Student: The target is a PepSY domain-containing protein from unclassified Marinobacterium.

Target sequence: MPSNAGENLSQREARELLESGHILSLSELHGRHAETFTGKILDLELERKDGKLIYEFEVLGSDGEVREYYIDAASGELLEEKLED

Starting minibinder: HRSIAERFNSLRLIFGYIFQILEAVMEDYEASGILDIALVDSEEDLFEDTKGQVEELAEEVGDDEEDIELAEEAADQIDEIEDILDELYALQ

This is the structural model for those sequences.
């Protein structure tokens, strides 16, 4: 049965994908989205879902709210931002 | 609900993020002579928090060979980040 969140990838797999040119570097993604997410990274995952490679950042903002950011790791596009309950 | 290995994987991805940012700061300094110390400080703060979580998680590792290997790899990442932080702060 497929998982409800897709398949999480390891740091080793993320490094391999970066070295092979399949995903953008995290530095590149940070630069593209620096104003969109600021604050403390609480969690970081890379998942394969629906044929896409997606970085999920969980970030505690200075306003005390926790937000999830979903970024297409290959294109750098911000796909979704949502406030956590 | 997360396994020890899954928890290490997330923390190691955060280490990867930190290291790539610090590498970029060093590259920008080498190209321009400008050191973004505010960004270095921000990444150092995240690093210390993440390092603390790795150290706490490492206390939970038993005899599982995969968990031991991941802990050793996380320790290697810590050393690598400490080295580049030392280099960056020495440029100040």
């Amino acid at each position: 049965m497929p998982s409800n969140a897709g398949e999480n990838l390891s740091q080793r797999e993320a490094r391999e994908l970066l070295e092979s040119g399949h995903i953008l570097s995290l530095s590149e993604l940070h630069g593209r989205h620096a104003e969109t997410f600021t604050g403390k990274i609480l969690d970081l995952e890379l998942e394969r879902k629906d044929g896409k490679l997606i970085y999920e950042f969980e970030v505690l903002g200075s306003d005390g709210e926790v937000r999830e950011y979903y970024i297409d790791a290959a294109s750098g596009e911000l796909l979704e931002e949502k406030l956590e309950d | 609900h997360r396994s020890i290995a899954e928890r290490f994987n997330s923390l190691r991805l955060i280490f990867g993020y930190i290291f790539q940012i610090l590498e970029a700061v060093m590259e920008d300094y080498e190209a321009s002579g400008i050191l973004d110390i505010a960004l270095v400080d921000s990444e150092e703060d995240l690093f210390e928090d993440t390092k603390g979580q790795v150290e706490e998680l490492a206390e939970e590792v038993g005899d599982d060979e995969e968990d031991i290997e991941l802990a050793e790899e996380a320790a290697d990442q810590i050393d690598e980040i400490e080295d580049i932080l030392d280099e960056l702060y020495a440029l100040q």

Tutor: Every structure and outcome here is a computational prediction, and none comes from an assay.

Student: How would you characterise the impact of L13Y, in the binder's first helix, on the bound state?

Tutor: It is predicted to be greatly destabilised. L13 rests against the target's Q11, L44 and E45, whereas the tyrosine mutant cannot be placed on the target with confidence. The larger ring probably overfills a space that suits leucine. The starting design remains the running best.

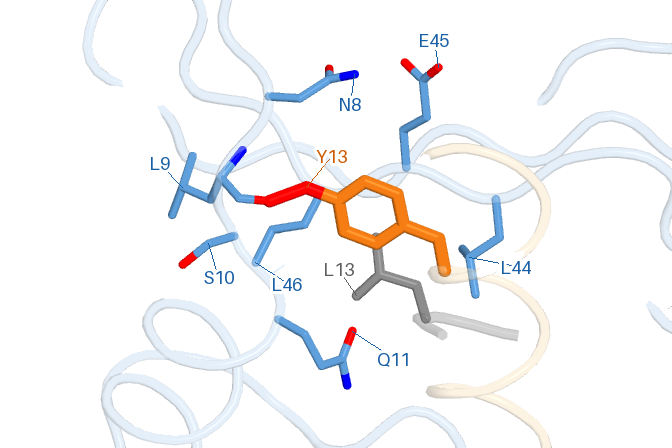
L13Y, with the old side chain gray, the new one orange, and target residues including Q11, L44 and E45 blue. Only one of the repeated predictions is pictured each time, with dashes for its possible hydrogen bonds; the text follows the consensus of the predictions, so the two can differ.

Student: If R12L went into the same helix, would the complex be more or less stable?

Tutor: More stable, by the prediction. The binder's R12 both hydrogen bonds to and lies against the target's Q11, and leucine keeps only the packing. Removing a positive charge near the target's own arginines may help, though the contacts alone don't explain the gain. R12L joins the running best.

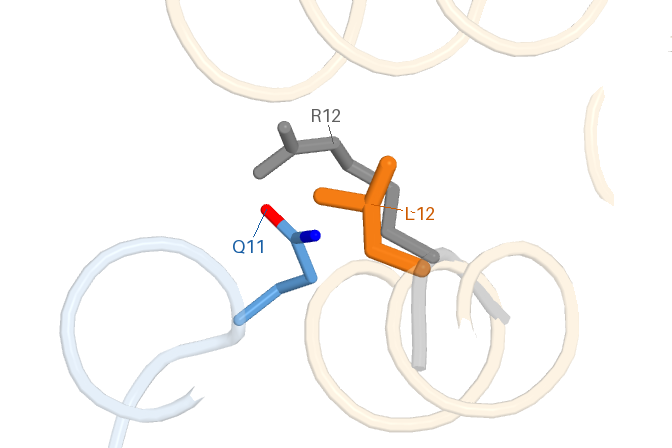
R12L beside the target's Q11.

Student: Does A24R, further along that helix, reduce the binder's affinity?

Tutor: Yes, predicted affinity falls. Alanine only grazes the target's S27, and arginine does no more. The long, charged side chain gains nothing, but the contacts don't show why it does harm. A24 stays.

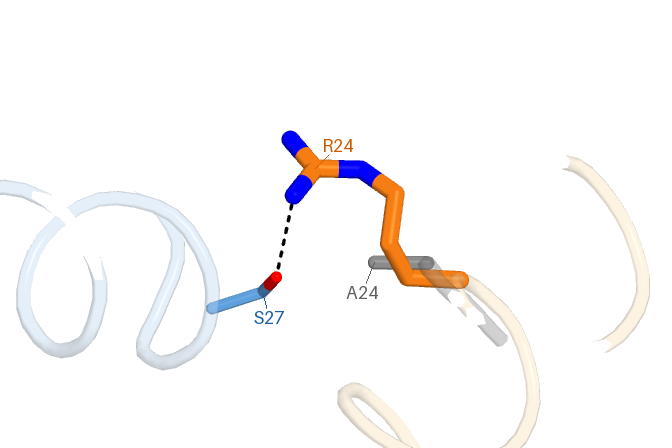
A24R beside the target's S27.

Student: What does Y17N in the first helix do to the bound state?

Tutor: It destabilises it severely in the prediction. Y17 lies against the target's L26, I41 and F57 and hydrogen bonds to H30. With asparagine, no reliable binding arrangement emerges. A small polar side chain presumably cannot cover that hydrophobic patch as a ring does, so Y17 is retained.

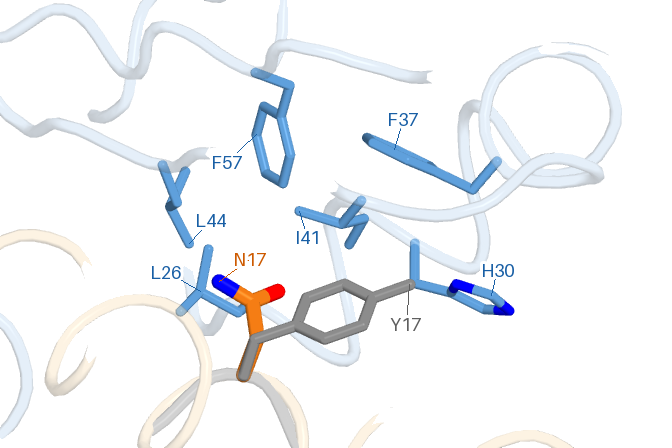
Y17N laid onto the earlier design's pose, with target residues including L26, H30, I41 and F57.

Student: Would the complex be more or less stable with N9A, early in that helix?

Tutor: Much less stable, as modelled. The binder's N9 touches the target's S10 and hydrogen bonds to the backbone of Q11, while alanine merely touches Q11. Elsewhere, binder L13 loses its packing with Q11 and binder Q20 with L26, although binder I14 gains contact with L44 and Q20 bonds to the backbone of S27. The lost polar link may help register the helix. N9 stays.

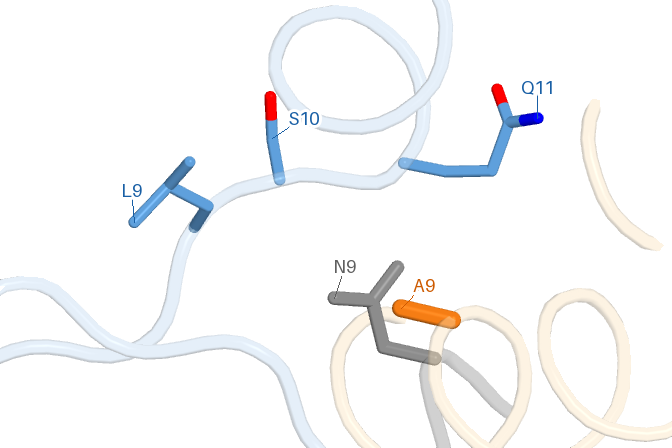
N9A with the target's L9, S10 and Q11.

Student: Does I21T in the first helix lower affinity?

Tutor: Yes, the computed drop is large. I21 sits against the target's S27 and H30, but threonine makes no lasting contact. Binder Y17 also loses F57, and binder Q20 its packing with L26. Isoleucine's greater nonpolar bulk seems to support this whole stretch, and it remains in place.

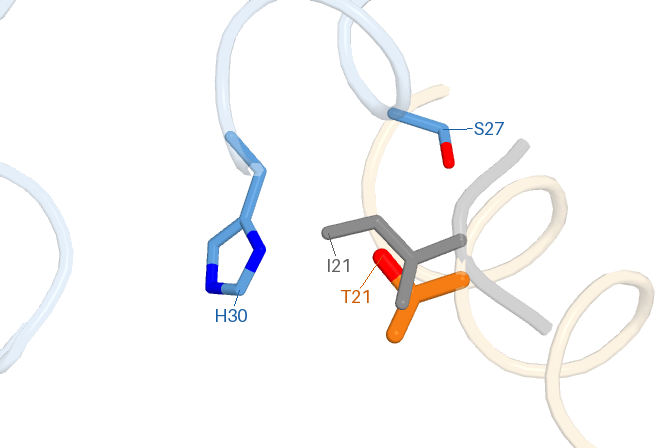
I21T with the target's S27 and H30.

Student: Back at binder position 9, how does N9H affect the bound state?

Tutor: It is predicted to be strongly destabilised. Asparagine's contacts with target S10 and the Q11 backbone give way to an uncertain placement of the whole binder. Histidine can form hydrogen bonds, but its rigid ring may not reach that backbone at a suitable angle. The running best is unchanged.

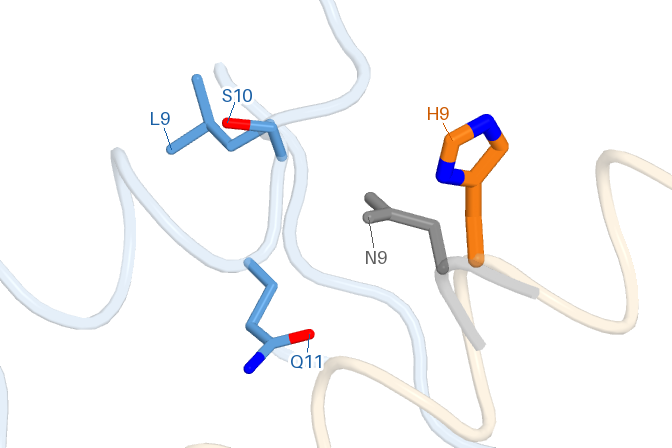
N9H with the target's L9, S10 and Q11.

Student: If I14K went into the first helix, how stable would the complex be?

Tutor: Far less stable, according to the prediction. I14 lies on the target's strand residues I41 and D43. Lysine instead touches L42 and hydrogen bonds to its backbone, while binder N9 loses its bond to Q11 and binder Q20 its packing with L26. The new bond apparently cannot replace a close nonpolar fit. I14 stays.

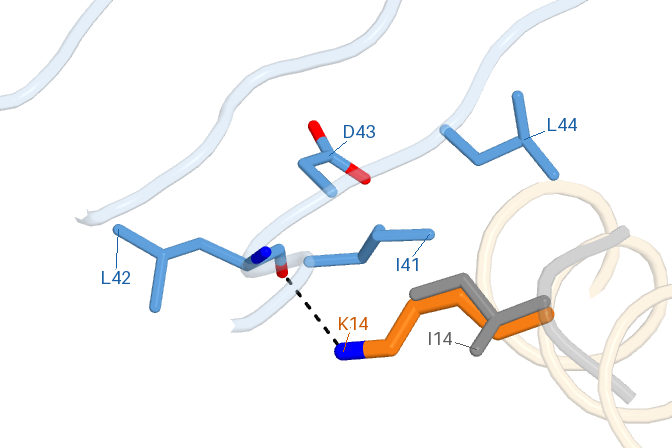
I14K with the target's I41, L42, D43 and L44.

Student: Does E73R, in the binder's third helix, reduce affinity?

Tutor: Yes, predicted affinity drops sharply. E73 forms a salt bridge with the target's R12, and after the charge reversal the binder has no dependable position on the target. Repulsion between the two arginines is a plausible cause. E73 is kept.

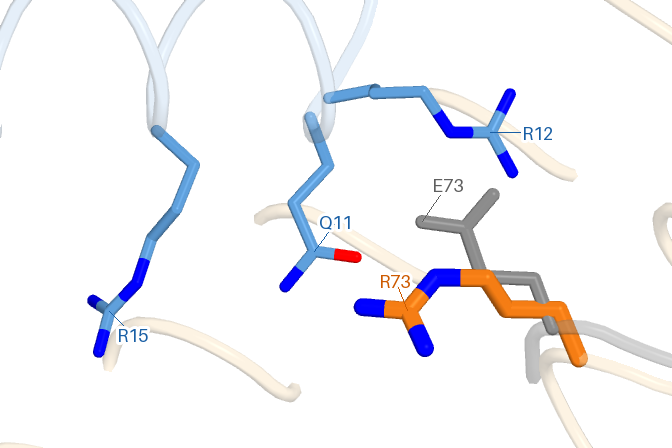
E73R with the target's Q11, R12 and R15.

Student: How would you describe the effect of S10D, in the binder's first helix, on the bound state?

Tutor: The prediction is a major destabilisation. The binder's S10 hydrogen bonds to the target's D43 and to the backbone of L44. With aspartate, the modelled complex becomes unreliable. It likely removes a useful hydroxyl donor while pushing a negative charge toward D43 and E45. Serine stays.

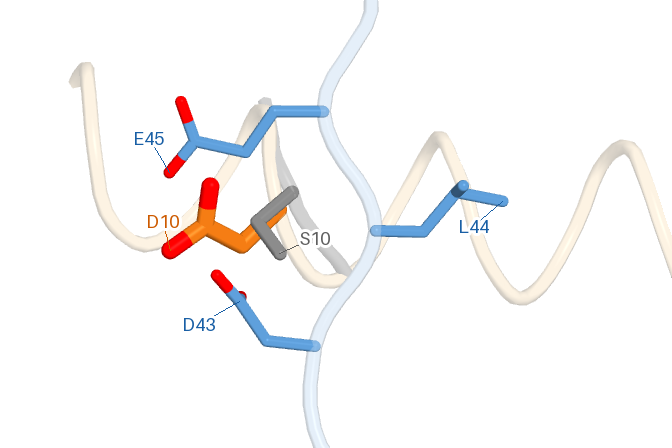
S10D laid onto the earlier design's pose, with the target's D43, L44 and E45.

Student: Would Q20T, in the same helix, make the complex more or less stable?

Tutor: Much less stable, as computed. Q20 lies against the target's L26 and hydrogen bonds to its backbone. Threonine holds no consistent contact, and the binder shifts, with its Y17 losing target F57 and its I21 losing H30. Threonine is probably too short to make glutamine's bond, so Q20 remains.

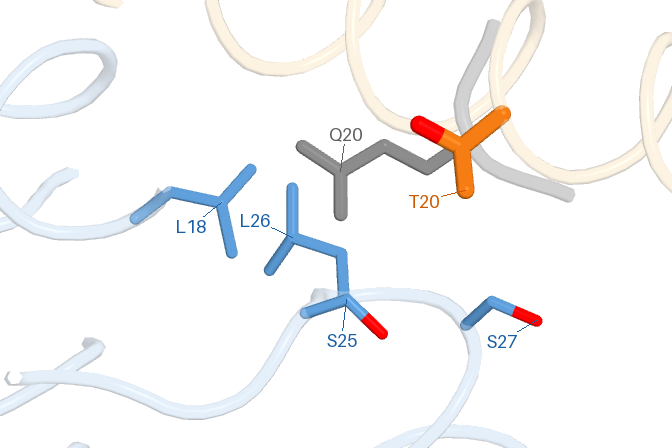
Q20T with the target's L18, S25, L26 and S27.

Student: Does G16W, in the middle of that helix, reduce affinity?

Tutor: No, it raises predicted affinity greatly. Glycine hardly reaches the target's L26, whereas tryptophan nestles against Q11, A14, R15, L18 and L26. Target Q11 also gains hydrogen bonds with the backbone of binder L12 and with Q77 in the binder's third helix. The broad ring appears to fill space that glycine leaves empty, and replacing glycine may also steady the helix. G16W joins R12L in the running best.

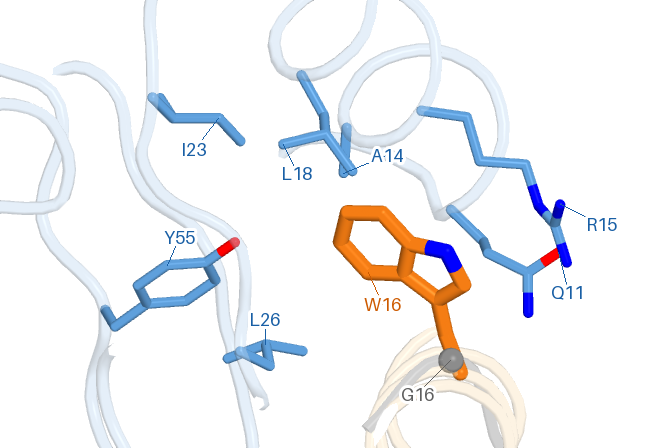
G16W with target residues including Q11, A14, R15, L18 and L26.

Student: What is the impact of D49S, in the binder's second helix, on the bound state?

Tutor: It is essentially unaltered in the prediction. D49 has a salt bridge with the target's K40 in the starting design, but in the running best it only brushes K40, as does serine. There seems to be little left to lose. The substitution is not carried forward.

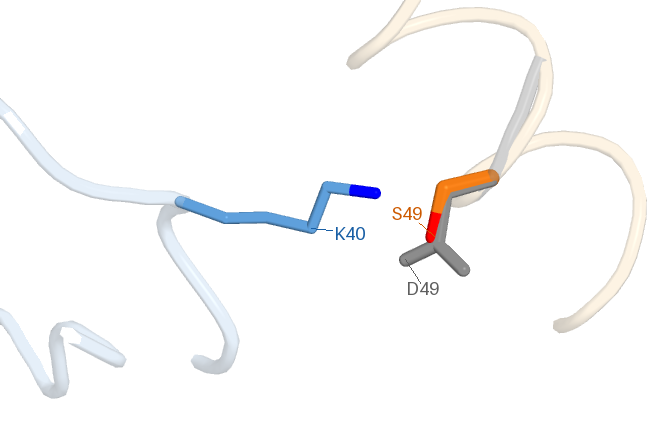
D49S beside the target's K40.

Student: If I14F went into the binder, would the complex be more or less stable?

Tutor: Far less stable, as modelled. Phenylalanine keeps isoleucine's contacts with target I41 and D43 and adds L42 and L44. However, binder R2 loses its salt bridge with D43, and binder L46 loses contact with I41. The ring may wedge its neighbours away. Taken with I14K, this suggests that the site needs a compact shape as well as nonpolar character. I14 stays.

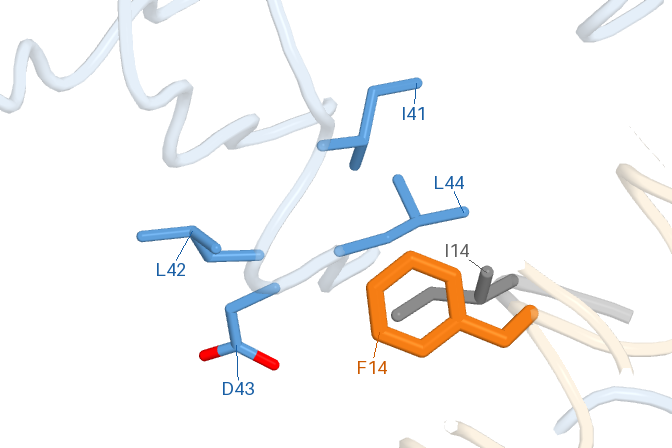
I14F with the target's I41, L42, D43 and L44.

Student: Does E56A in the second helix weaken binding?

Tutor: No, predicted affinity is about the same. Neither glutamate nor alanine keeps in touch with the target, which probably explains why the charge matters so little here. The running best retains E56.

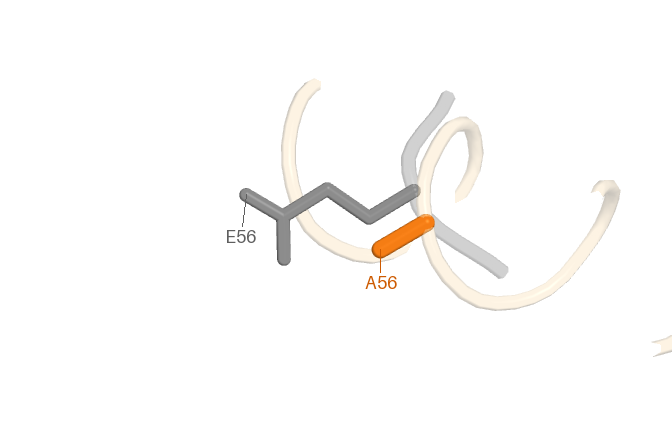
E56A, with no target residue close enough to be drawn.

Student: How does the bound state respond to N9E in the binder?

Tutor: It is predicted to be largely unaltered. In the running best, N9 touches target S10 and hydrogen bonds to the backbones of target L9 and Q11. Glutamate gives up the L9 bond but keeps the rest. Alanine and histidine show no such Q11 bond, so it may be the important one, although those mutants lack W16. N9 stays.

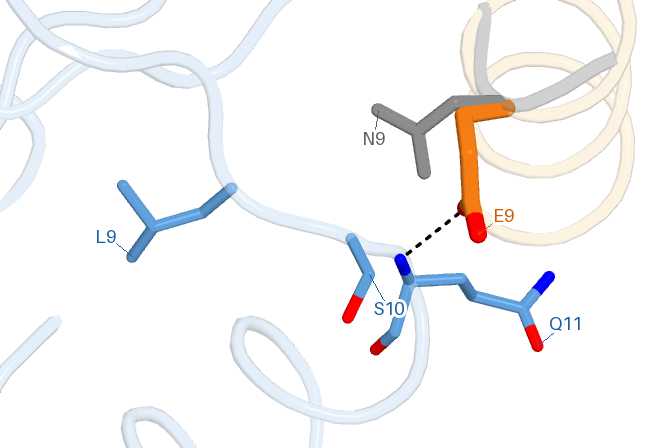
N9E with the target's L9, S10 and Q11.

Student: Would the complex be more or less stable with I84L in the third helix?

Tutor: About equally stable, by the prediction. Neither side chain makes sustained contact with the target, and swapping two nonpolar residues of the same size presumably disturbs the binder little. I84L is not adopted.

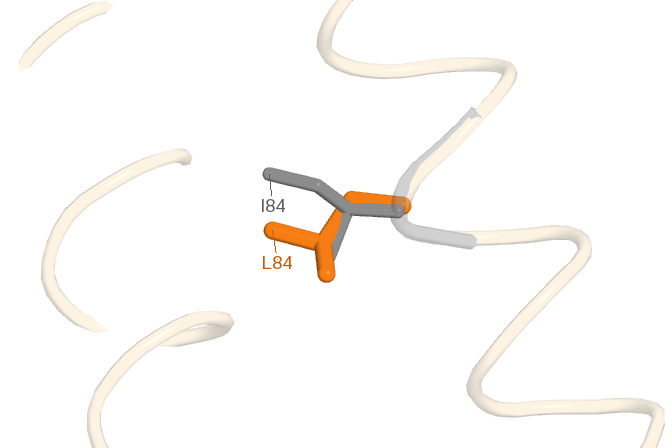
I84L, with no target residue near enough to be shown.

Student: Does Q20I in the binder reduce affinity?

Tutor: Yes, the predicted loss is large. Isoleucine still touches the target's L26 and adds S27, but it cannot make glutamine's hydrogen bond to the L26 backbone. Threonine also loses that bond, which suggests that packing is no replacement for it. Q20 is kept.

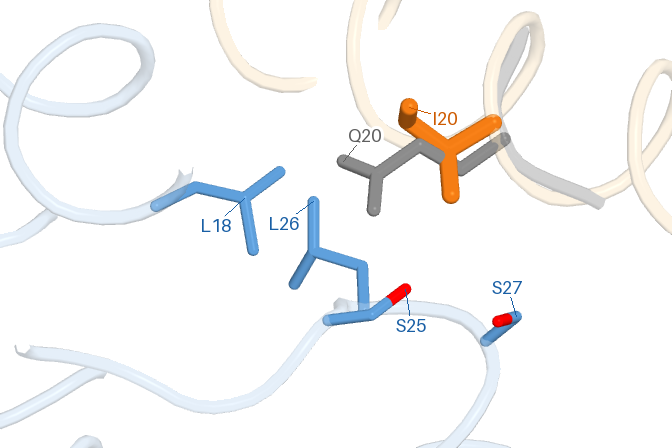
Q20I with the target's L18, S25, L26 and S27.

Student: How would you characterise the impact of the binder substitution Y17F on the bound state?

Tutor: It is about unchanged in the prediction. In the running best, Y17 lies against target L26, I41 and F57, and no longer shows its earlier hydrogen bond to H30. Phenylalanine keeps those three contacts and adds H30 and F37. Set beside Y17N, this suggests that the ring matters and the hydroxyl is dispensable. With no clear gain, Y17 stays.

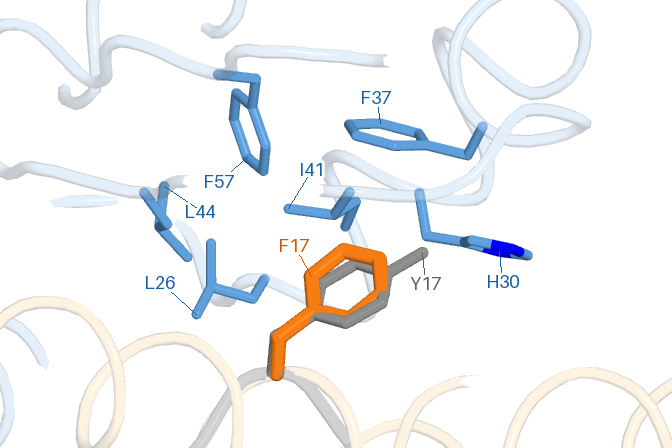
Y17F with target residues including L26, H30, F37, I41 and F57.

Student: Which design is best overall?

Tutor: The one carrying R12L+G16W. It is predicted to bind far better than the starting design, with a confidently modelled interface, and G16W supplies the larger step.

Final sequence: HRSIAERFNSLLLIFWYIFQILEAVMEDYEASGILDIALVDSEEDLFEDTKGQVEELAEEVGDDEEDIELAEEAADQIDEIEDILDELYALQ

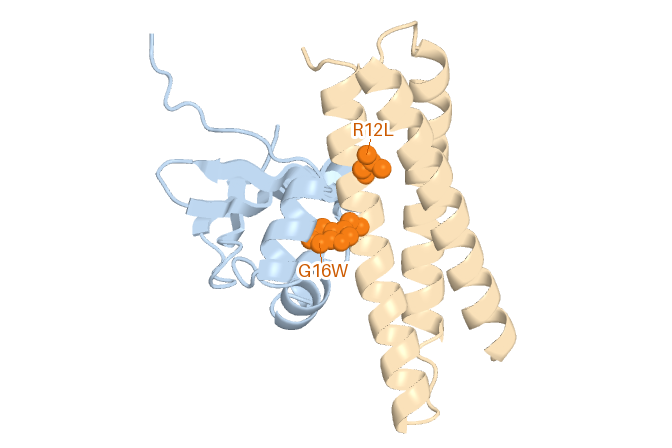
The whole final complex, with the target pale blue, the binder pale orange, and the side chains that differ from the start as orange spheres.

Student: What does this target want from a binder?

Tutor: The predictions favor an interface carried mainly by the first helix. They favor tryptophan at binder position 16, against target Q11, A14, R15, L18 and L26, and an aromatic ring at 17, over target L26, I41 and F57. Around those rings, the binder does best with medium-sized nonpolar side chains: leucine at 12 and 13, and isoleucine at 14 and 21.

They also favor polar groups that reach the target's backbone: asparagine or glutamate at binder position 9 for Q11, serine at 10 for L44 and the nearby D43, and glutamine at 20 for L26. In the final model, binder R2 pairs with target D43 and E45, L46 covers target I41, and Q77 bonds to target Q11, though no mutant tests these three directly.

The predictions argue against aromatic bulk at binder positions 13 and 14, lysine at 14, aspartate at 10, arginine at 24 or 73, small polar residues at 17 or 21, and side chains at 9 or 20 that lose the bonds to Q11 or L26. The substitutions at 49, 56 and 84 make little difference. Extra contacts look most useful where they fill empty space and leave the neighbouring interactions intact.